Side-chain edits at a modelled nanobody interface with PurS

Target, phosphoribosylformylglycinamidine synthase subunit PurS: MARVVVDVMLKPEILDPQGQAVQRALPRLGFEGISDVRQGKRFELEVEGPVDAAALARIHELAETFLANTVIEDFTVRVQDADGSERPAGDGSPHGGNTGNATSEGAVA

Starting binder, a nanobody (VHH): EVQLVESGGGLVQPGRSLTLSCAASGFIDDSYVMGWYRQAPGKQRELVAAIFYNIKVYADSVKGRFTISRDNAKNSIYLQMNSLRPEDTALYYCARIYPNRGIGNPSYWGQGTQVTVSS

This is the structural model for those sequences.
Amino acid sequence: MARVVVDVMLKPEILDPQGQAVQRALPRLGFEGISDVRQGKRFELEVEGPVDAAALARIHELAETFLANTVIEDFTVRVQDADGSERPAGDGSPHGGNTGNATSEGAVA
Amino acid sequence: EVQLVESGGGLVQPGRSLTLSCAASGFIDDSYVMGWYRQAPGKQRELVAAIFYNIKVYADSVKGRFTISRDNAKNSIYLQMNSLRPEDTALYYCARIYPNRGIGNPSYWGQGTQVTVSS
């Protein structure tokens, strides 16, 4: 079984009451210097067969229409390789943002 | 509008197994996101498992113990529940999950089927 990970987060402009509750508790537990906490959902999808282009398209559709409420949430899709590392496989942000992760060679001024 | 009828619930001892069935009155196929939800007394409904084509999703609390499957020829989905625990006690619902409703807000579910795990 191959695994694909979908992380779902509230959009930055949406209030996160659970994150705020954690943030307020941190000083009483001895943790200082944490200015914000936001909570998300991680979905680990089990894919029967290879994670090919058709599977990724279906996963994107599943994330966009089922796992996230795209009115208030953004999501990212990553494929988990055999060694447990994760690599990007798409971004369904309804903000229309494109992260363009094709090549990361460092900025040349 | 698809009507869904759940069955297979019952009273069982911890560690035992049950298989839940969900029969659909209308046509369903791989393109439908179908799921099992449960609601324990005093708690919100939560997703247990969902299936979409060859992709399956499980709640962390049931991974490795529960398996969702689909039989398109019988117009049905199933939930195999192994190694049942008292905390699995709940009313179990089958649902179709609709676009842009979020994973926790299916449009319709029926009466549900009760699963009670007690020694």
């Amino acid at each position: 079984m191959a695994r694909v990970v979908v992380d779902v987060m509230l959009k930055p402009e949406i209030l996160d009451p659970q994150g705020q509750a954690v943030q307020r508790a941190l000083p009483r537990l001895g943790f200082e210097g944490i200015s914000d906490v936001r909570q998300g959902k991680r979905f680990e999808l089990e894919v029967e067969g290879p994670v090919d282009a058709a599977a990724l398209a279906r996963i994107h559709e599943l994330a966009e229409t089922f796992l996230a409420n795209t009115v208030i949430e953004d999501f990212t899709v990553r494929v988990q390789d055999a060694d447990g590392s994760e690599r990007p496989a798409g971004d369904g942000s309804p903000h229309g943002g494109n992260t363009g992760n094709a090549t990361s060679e460092g900025a040349v001024a | 509008e698809v009507q869904l009828v759940e069955s297979g619930g019952g009273l069982v001892q911890p560690g035992r197994s049950l298989t839940l069935s969900c029969a659909a009155s209308g046509f369903i196929d791989d393109s439908y996101v179908m799921g099992w939800y449960r609601q324990a007394p005093g708690k919100q409904r939560e997703l247990v498992a969902a299936i979409f084509y060859n992709i399956k999703v499980y709640a962390d609390s049931v991974k490795g113990r529960f398996t969702i499957s689909r039989d398109n020829a019988k117009n049905s989905i199933y939930l195999q529940m192994n190694s049942l625990r008292p905390e699995d006690t709940a009313l179990y619902y089958c649902a179709r999950i609709y676009p842009n409703r979020g994973i926790g807000n299916p449009s319709y579910w029926g009466q549900g089927t009760q699963v009670t795990v007690s020694s």

Residues are numbered sequentially along each chain, without an antibody scheme. The target site comprises a strand (F43 to V47), the following loop residue E48, and a helix that includes R58 to L67. The binder's CDR2 loop forms backbone hydrogen bonds with target E46 and E48 and sets side chains against both strand and helix, while CDR1 and CDR3 meet around target F66. All structures and outcomes are computed, and none is confirmed by experiment. Each candidate edits the baseline, meaning the best binder so far.

1. I97K replaces a CDR3 isoleucine that rests against target F66. The predicted result is a large regression from the baseline. The candidate cannot be placed reliably on the target, possibly because a charged amine is costly to bury beside a phenyl ring.

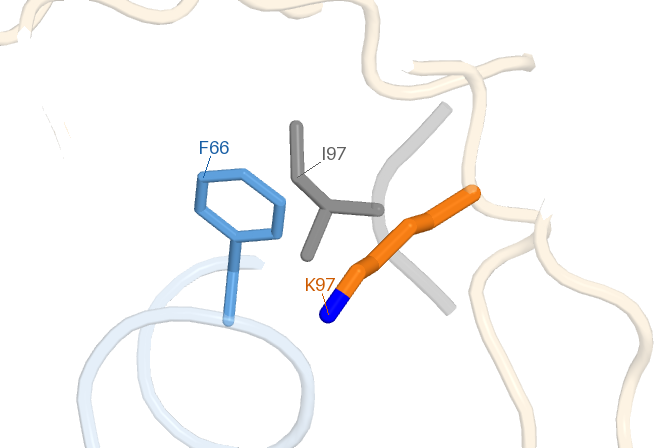
I97K beside target F66, with the old side chain gray, the new one orange and target residues blue. Each close-up shows one of several predicted models, with close polar atoms joined by dashes; some don't hold up in repeat predictions, and the text doesn't count them.

2. F52G+Y53R+V57T alters CDR2, where F52 touches target R58, E61 and L62, Y53 touches target R58, and V57 touches target L45. Per the model, affinity probably falls sharply. No dependable pose emerges. Losing the F52 ring is a plausible cause, but the three effects are not separated.

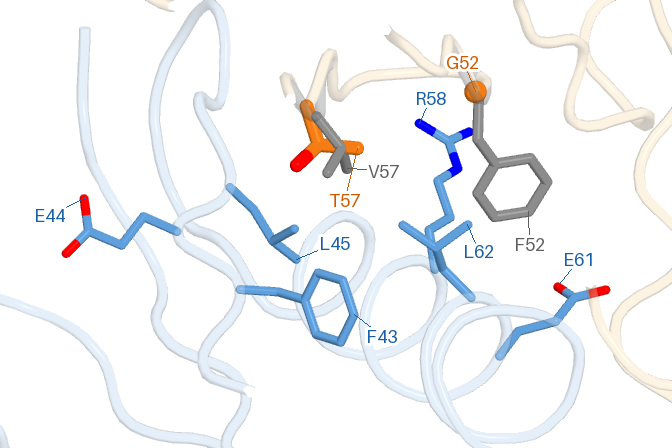
F52G+V57T laid onto the baseline pose, with target F43, E44, L45, R58, E61 and L62.

3. V33L enlarges a CDR1 residue that contacts target L62 and F66. The computed outcome for binding is an improvement, and this becomes the baseline. Leucine keeps both partners, and binder F52 now also reaches target F66. The extra carbon may fill out this hydrophobic cluster.

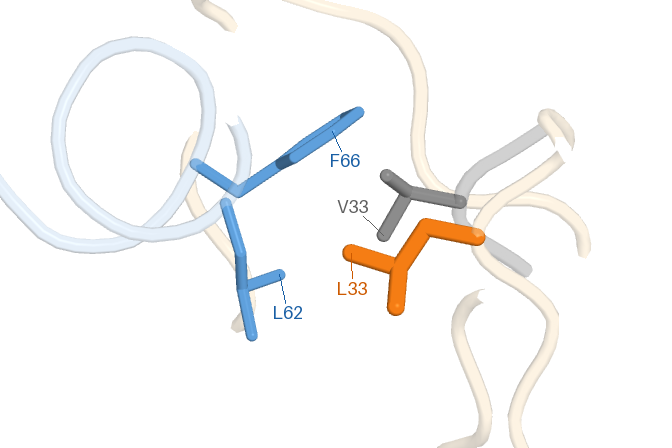
V33L with target L62 and F66.

4. I55P replaces the CDR2 side chain lodged among target L45, R58 and I59. Its modelled effect is to reduce binding greatly, leaving the pose uncertain. Proline has less reach and no backbone NH, so it may disturb both the packing and the neighbouring strand pairing.

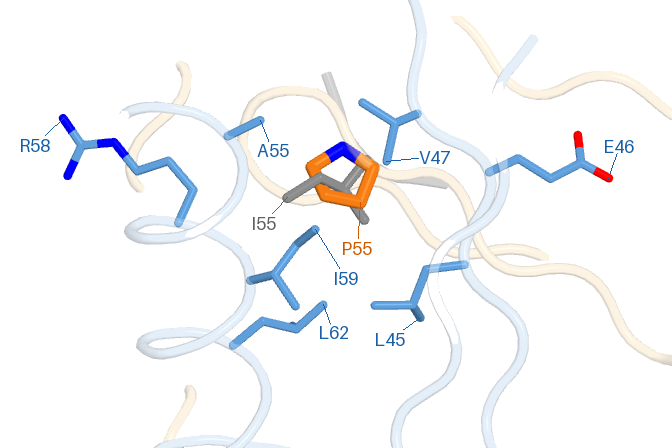
I55P laid onto the baseline pose, near target L45, R58, I59 and L62.

5. Y53R+I103R changes the tyrosine lying against target R58 and a CDR3 isoleucine that touches target L67 and shares a backbone hydrogen bond with F66. In short, predicted binding is far worse. New contacts cannot be assigned, though arginine at 103 would presumably be a poor match for the nonpolar surface there.

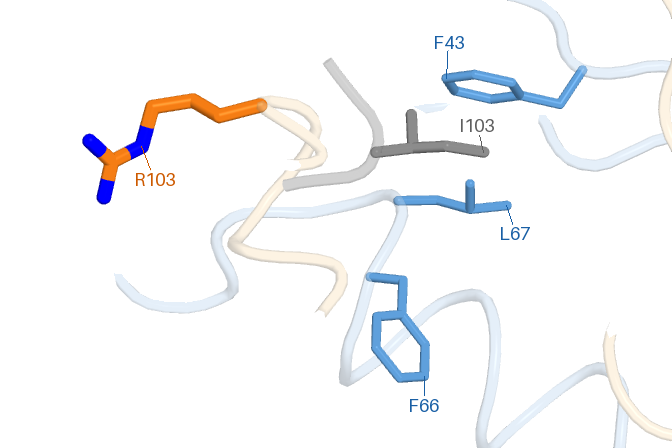
I103R laid onto the baseline pose, with target F43, F66 and L67.

6. L33D puts an acid in place of the leucine contacting target L62 and F66. The prediction is a steep regression. The model settles on no clear arrangement, consistent with a carboxylate losing its water and finding no polar partner.

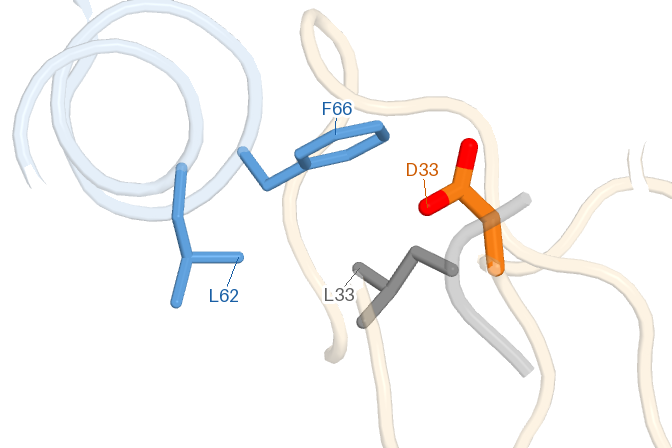
L33D laid onto the baseline pose, with target L62 and F66.

7. Y53T+G102R shortens the residue against target R58 and adds a long side chain to a CDR3 glycine that only grazes target F66. The model suggests that the pair lowers affinity. With no trustworthy pose, lost aromatic packing cannot be distinguished from crowding or lost loop flexibility.

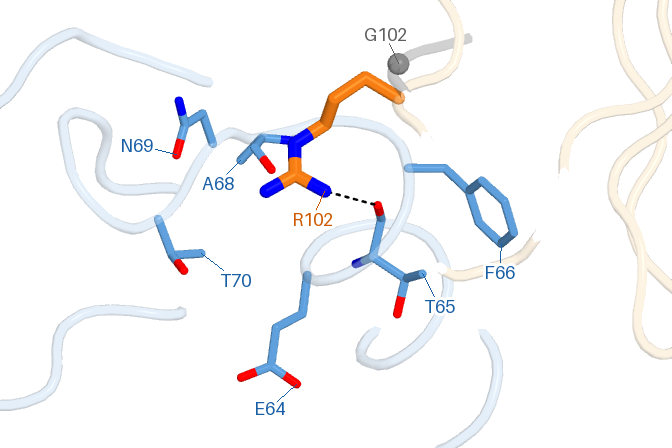
G102R near target E64, T65, F66, A68, N69 and T70.

8. V57M lengthens a CDR2 residue that, in this baseline, only brushes target E44 and L45. The expected outcome for binding is an improvement, and the edit is carried forward. Methionine packs against target L45, although binder I103 loses its backbone bond to target F66. Better hydrophobic contact with the strand appears to outweigh that loss.

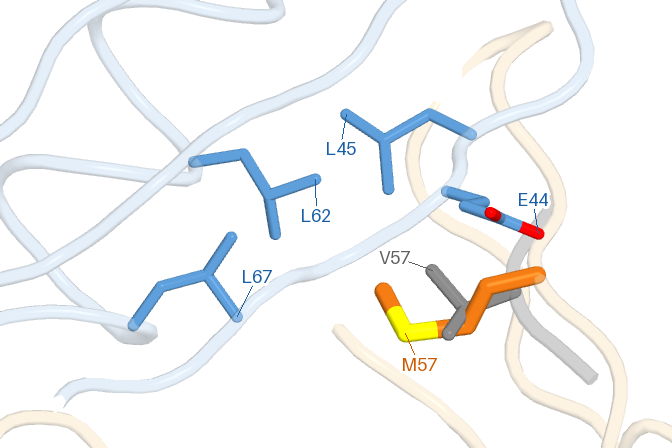
V57M with target E44, L45, L62 and L67.

9. F52I+S107D replaces the ring spanning target R58, E61, L62 and F66, along with a CDR3 serine that has no lasting target contact. Together they greatly reduce predicted binding. I52 retains only target L62, which binder I55 now also touches, and D107 finds no steady partner. The lost aromatic surface is the likelier cause, though it is not isolated.

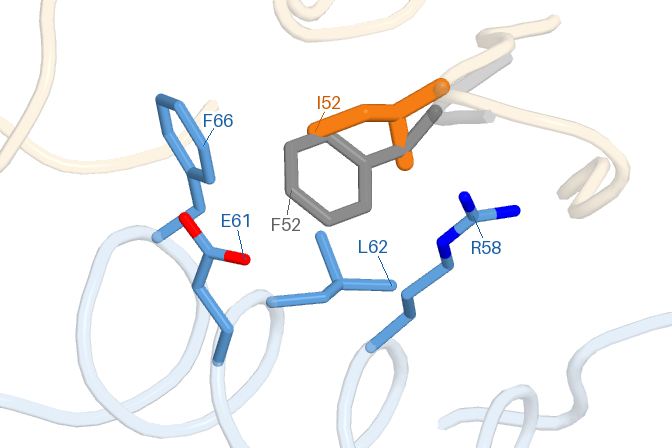
F52I with target R58, E61, L62 and F66.

10. Y98E changes a CDR3 tyrosine at the fringe of target F66. In a word, the prediction is neutral, and the baseline stays. Glutamate makes equally marginal contact, which may explain why charge is tolerated here, unlike the lysine at neighbouring position 97.

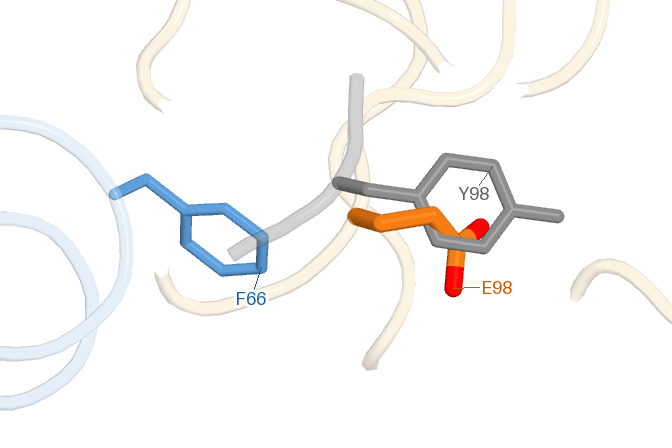
Y98E with target F66.

11. I55L substitutes an isomer for the isoleucine among target L45, R58 and I59. The computed result is a large regression, with no well-defined pose. Because size and hydrophobicity hardly change, the gap between strand and helix seems to select for isoleucine's branching pattern.

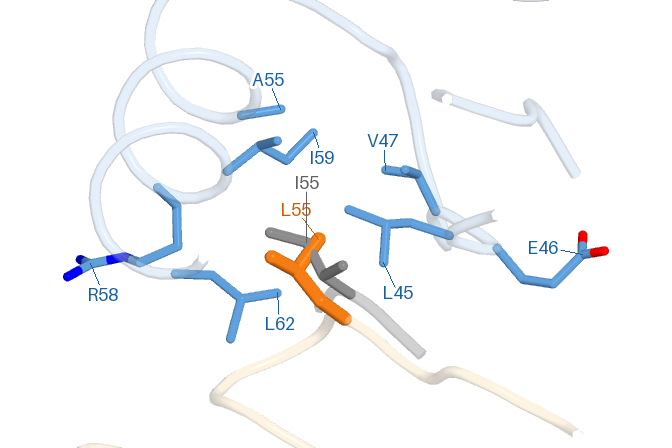
I55L near target L45, V47, R58, I59 and L62.

12. M57I+I97V+N100Y edits residues that respectively pack against target L45, skim F66 and hydrogen-bond to the T65 backbone. Per the model, the combination probably boosts affinity, and it becomes the baseline. I57 holds target L45, V97 settles against F66, and Y100 adds packing on T65 while keeping the backbone bond. Binder I55 also gains target L62, and binder I103 recovers its bond to F66. A closer fit around the helix is likely, but no single edit can be credited.

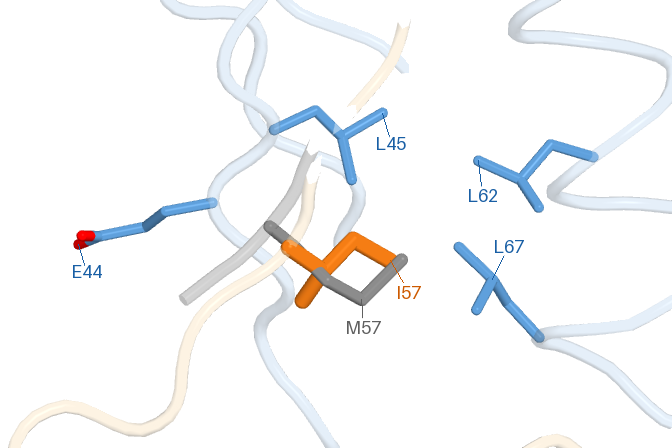
M57I with target E44, L45, L62 and L67.

13. I103L shifts the branch of the side chain touching target F43 and L67, at a residue whose backbone bonds to F66. The outcome for predicted binding is a decline. Leucine keeps both packing partners, but the hydrogen bond disappears, as does binder I55's contact with target L62. Branching close to the backbone may help position the loop.

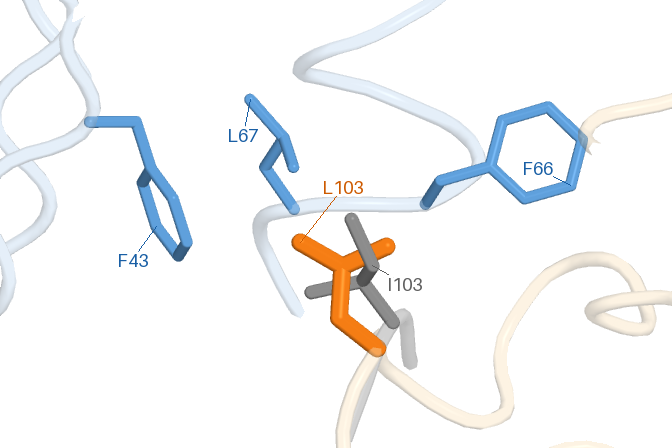
I103L with target F43, F66 and L67.

14. I103M puts an unbranched chain at the same contact with target F43, F66 and L67. It reduces modelled binding. Only L67 remains a partner, and binder I55 again loses target L62. Binder K63 is no longer close to the like-charged target R3, but that relief apparently cannot offset the poorer fit.

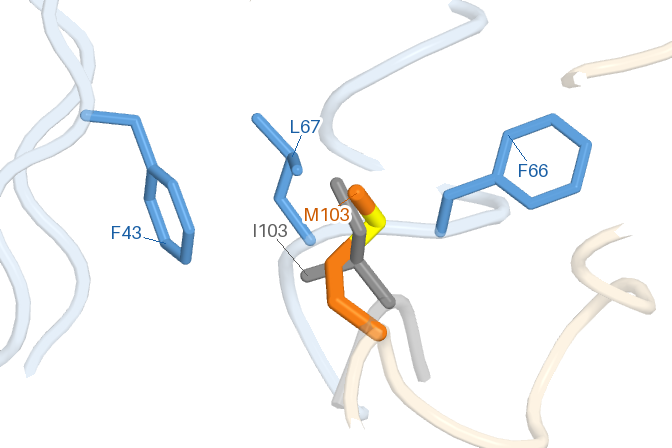
I103M with target F43, F66 and L67.

15. Y53W+K56R+P99I changes the tyrosine on target R58, a lysine that bonds to the target E46 backbone and forms a salt bridge with E48, and a CDR3 proline against target T65 and F66. Put briefly, the prediction is far worse. W53 and R56 preserve their contacts, whereas I99 shifts to target L62. Binder F52 trades target E61 and F66 for R58, and binder I55 loses L62, although binder L47 and N54 gain packing on target F66 and E48 respectively. Removing proline may reshape CDR3, but the tryptophan could also contribute.

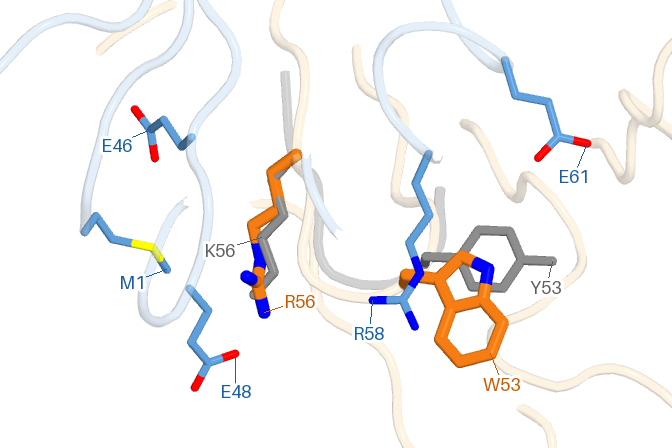
Y53W+K56R with target M1, E46, E48, R58 and E61.

16. S31I+N54D+P99N alters a CDR1 serine grazing target F66, the asparagine hydrogen-bonded to the target E48 backbone, and the proline on target T65 and F66. A large regression is predicted. I31 stays peripheral, and D54 exchanges its bonds for a salt bridge with target R58. N99 scarcely reaches the helix, and binder Y100 loses its packing on target T65. Either the CDR2 or the CDR3 disruption could account for the drop.

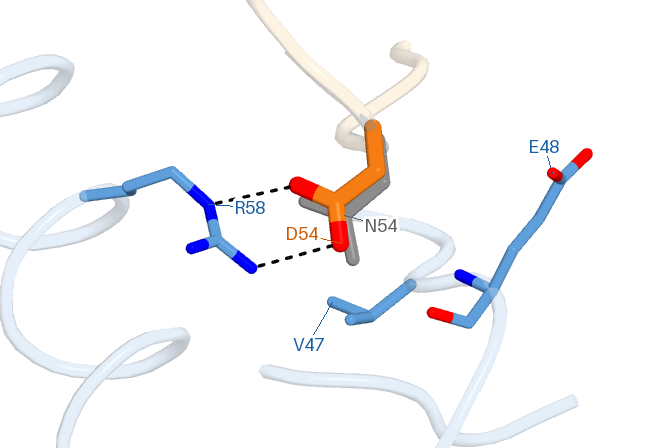
N54D with target V47, E48 and R58.

17. N54L replaces an asparagine that bonds to the target E48 backbone through both its main chain and its side chain. According to the model, affinity is probably unaltered, and the edit is not retained. Leucine keeps only the main-chain bond, suggesting that the side-chain bond adds little.

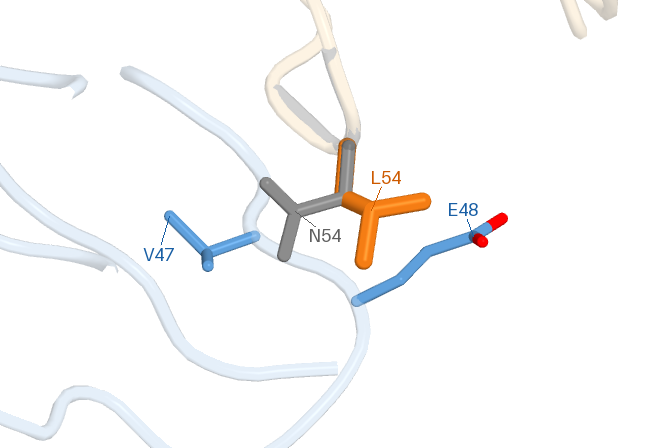
N54L with target V47 and E48.

18. Y53R, now alone, replaces the ring lying along target R58. The computed outcome for binding is a decline. Arginine keeps that contact and adds a salt bridge with target E61, so the contacts alone do not explain the result. Placing a positive charge beside R58 may cost more than the bridge returns.

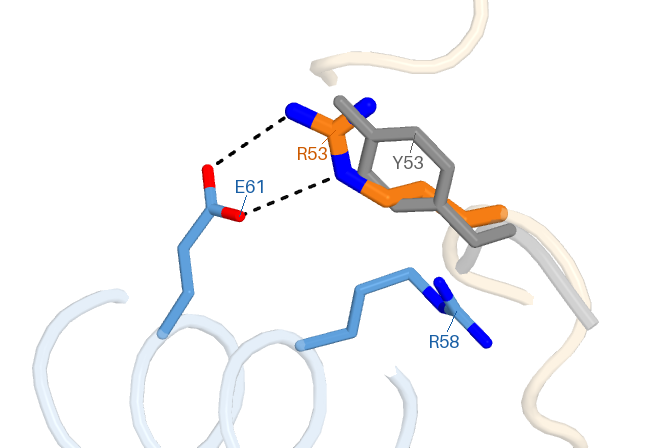
Y53R with target R58 and E61.

19. K56R+Y98E edits the lysine engaging target E46 and E48 and the tyrosine at the edge of target F66. The pair improves predicted binding and is kept. R56 makes the same backbone bond and salt bridge, and E98 remains marginal, so the contacts offer no clear explanation. Y98E alone is neutral on an earlier baseline, which hints at better charge pairing by arginine without establishing it.

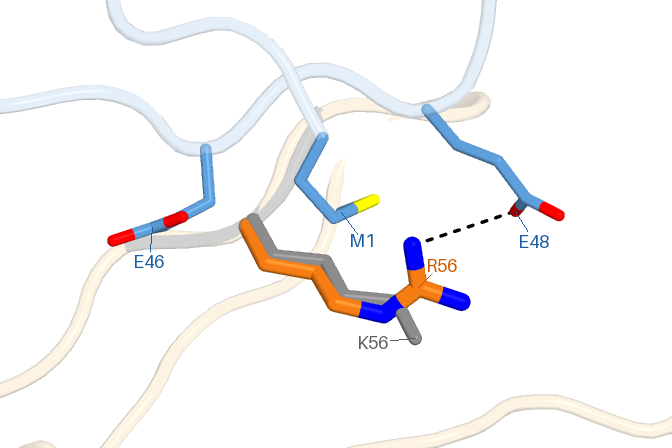
K56R with target M1, E46 and E48.

Candidate 19 is the best overall. It carries V33L+K56R+V57I+I97V+Y98E+N100Y, has a confidently modelled interface, and is predicted to bind far better than the starting design.

Final sequence: EVQLVESGGGLVQPGRSLTLSCAASGFIDDSYLMGWYRQAPGKQRELVAAIFYNIRIYADSVKGRFTISRDNAKNSIYLQMNSLRPEDTALYYCARVEPYRGIGNPSYWGQGTQVTVSS

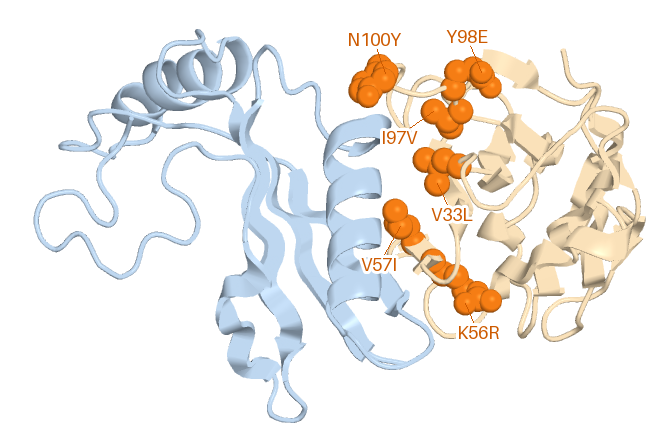
The final complex, with the target pale blue, the binder pale orange and side chains that differ from the start as orange spheres.

The predictions favor a binder that pairs its backbone with the PurS strand and covers the adjacent helix with closely fitting nonpolar side chains. Around target L62, T65 and F66, the preferred binder set is L33, F52, V97, P99 and Y100, although only position 33 is tested with its preferred residue as a lone edit. Isoleucine is favored at binder 55, between strand and helix, and at 103, against target F43 and L67. Even leucine fares worse at both.

Along the strand, the models favor backbone bonds from binder 54 and 56 to target E48 and E46, a hydrophobic residue larger than valine at 57 against target L45, and a positive side chain at 56 facing target E48. Binder Y58 and K63 also contact this strand but are untested. Binder 54 tolerates leucine, and 98 tolerates glutamate. The predictions argue against aspartate at 33, lysine at 97, proline at 55, arginine in place of Y53 and, on the evidence of combined edits, removal of F52 or P99.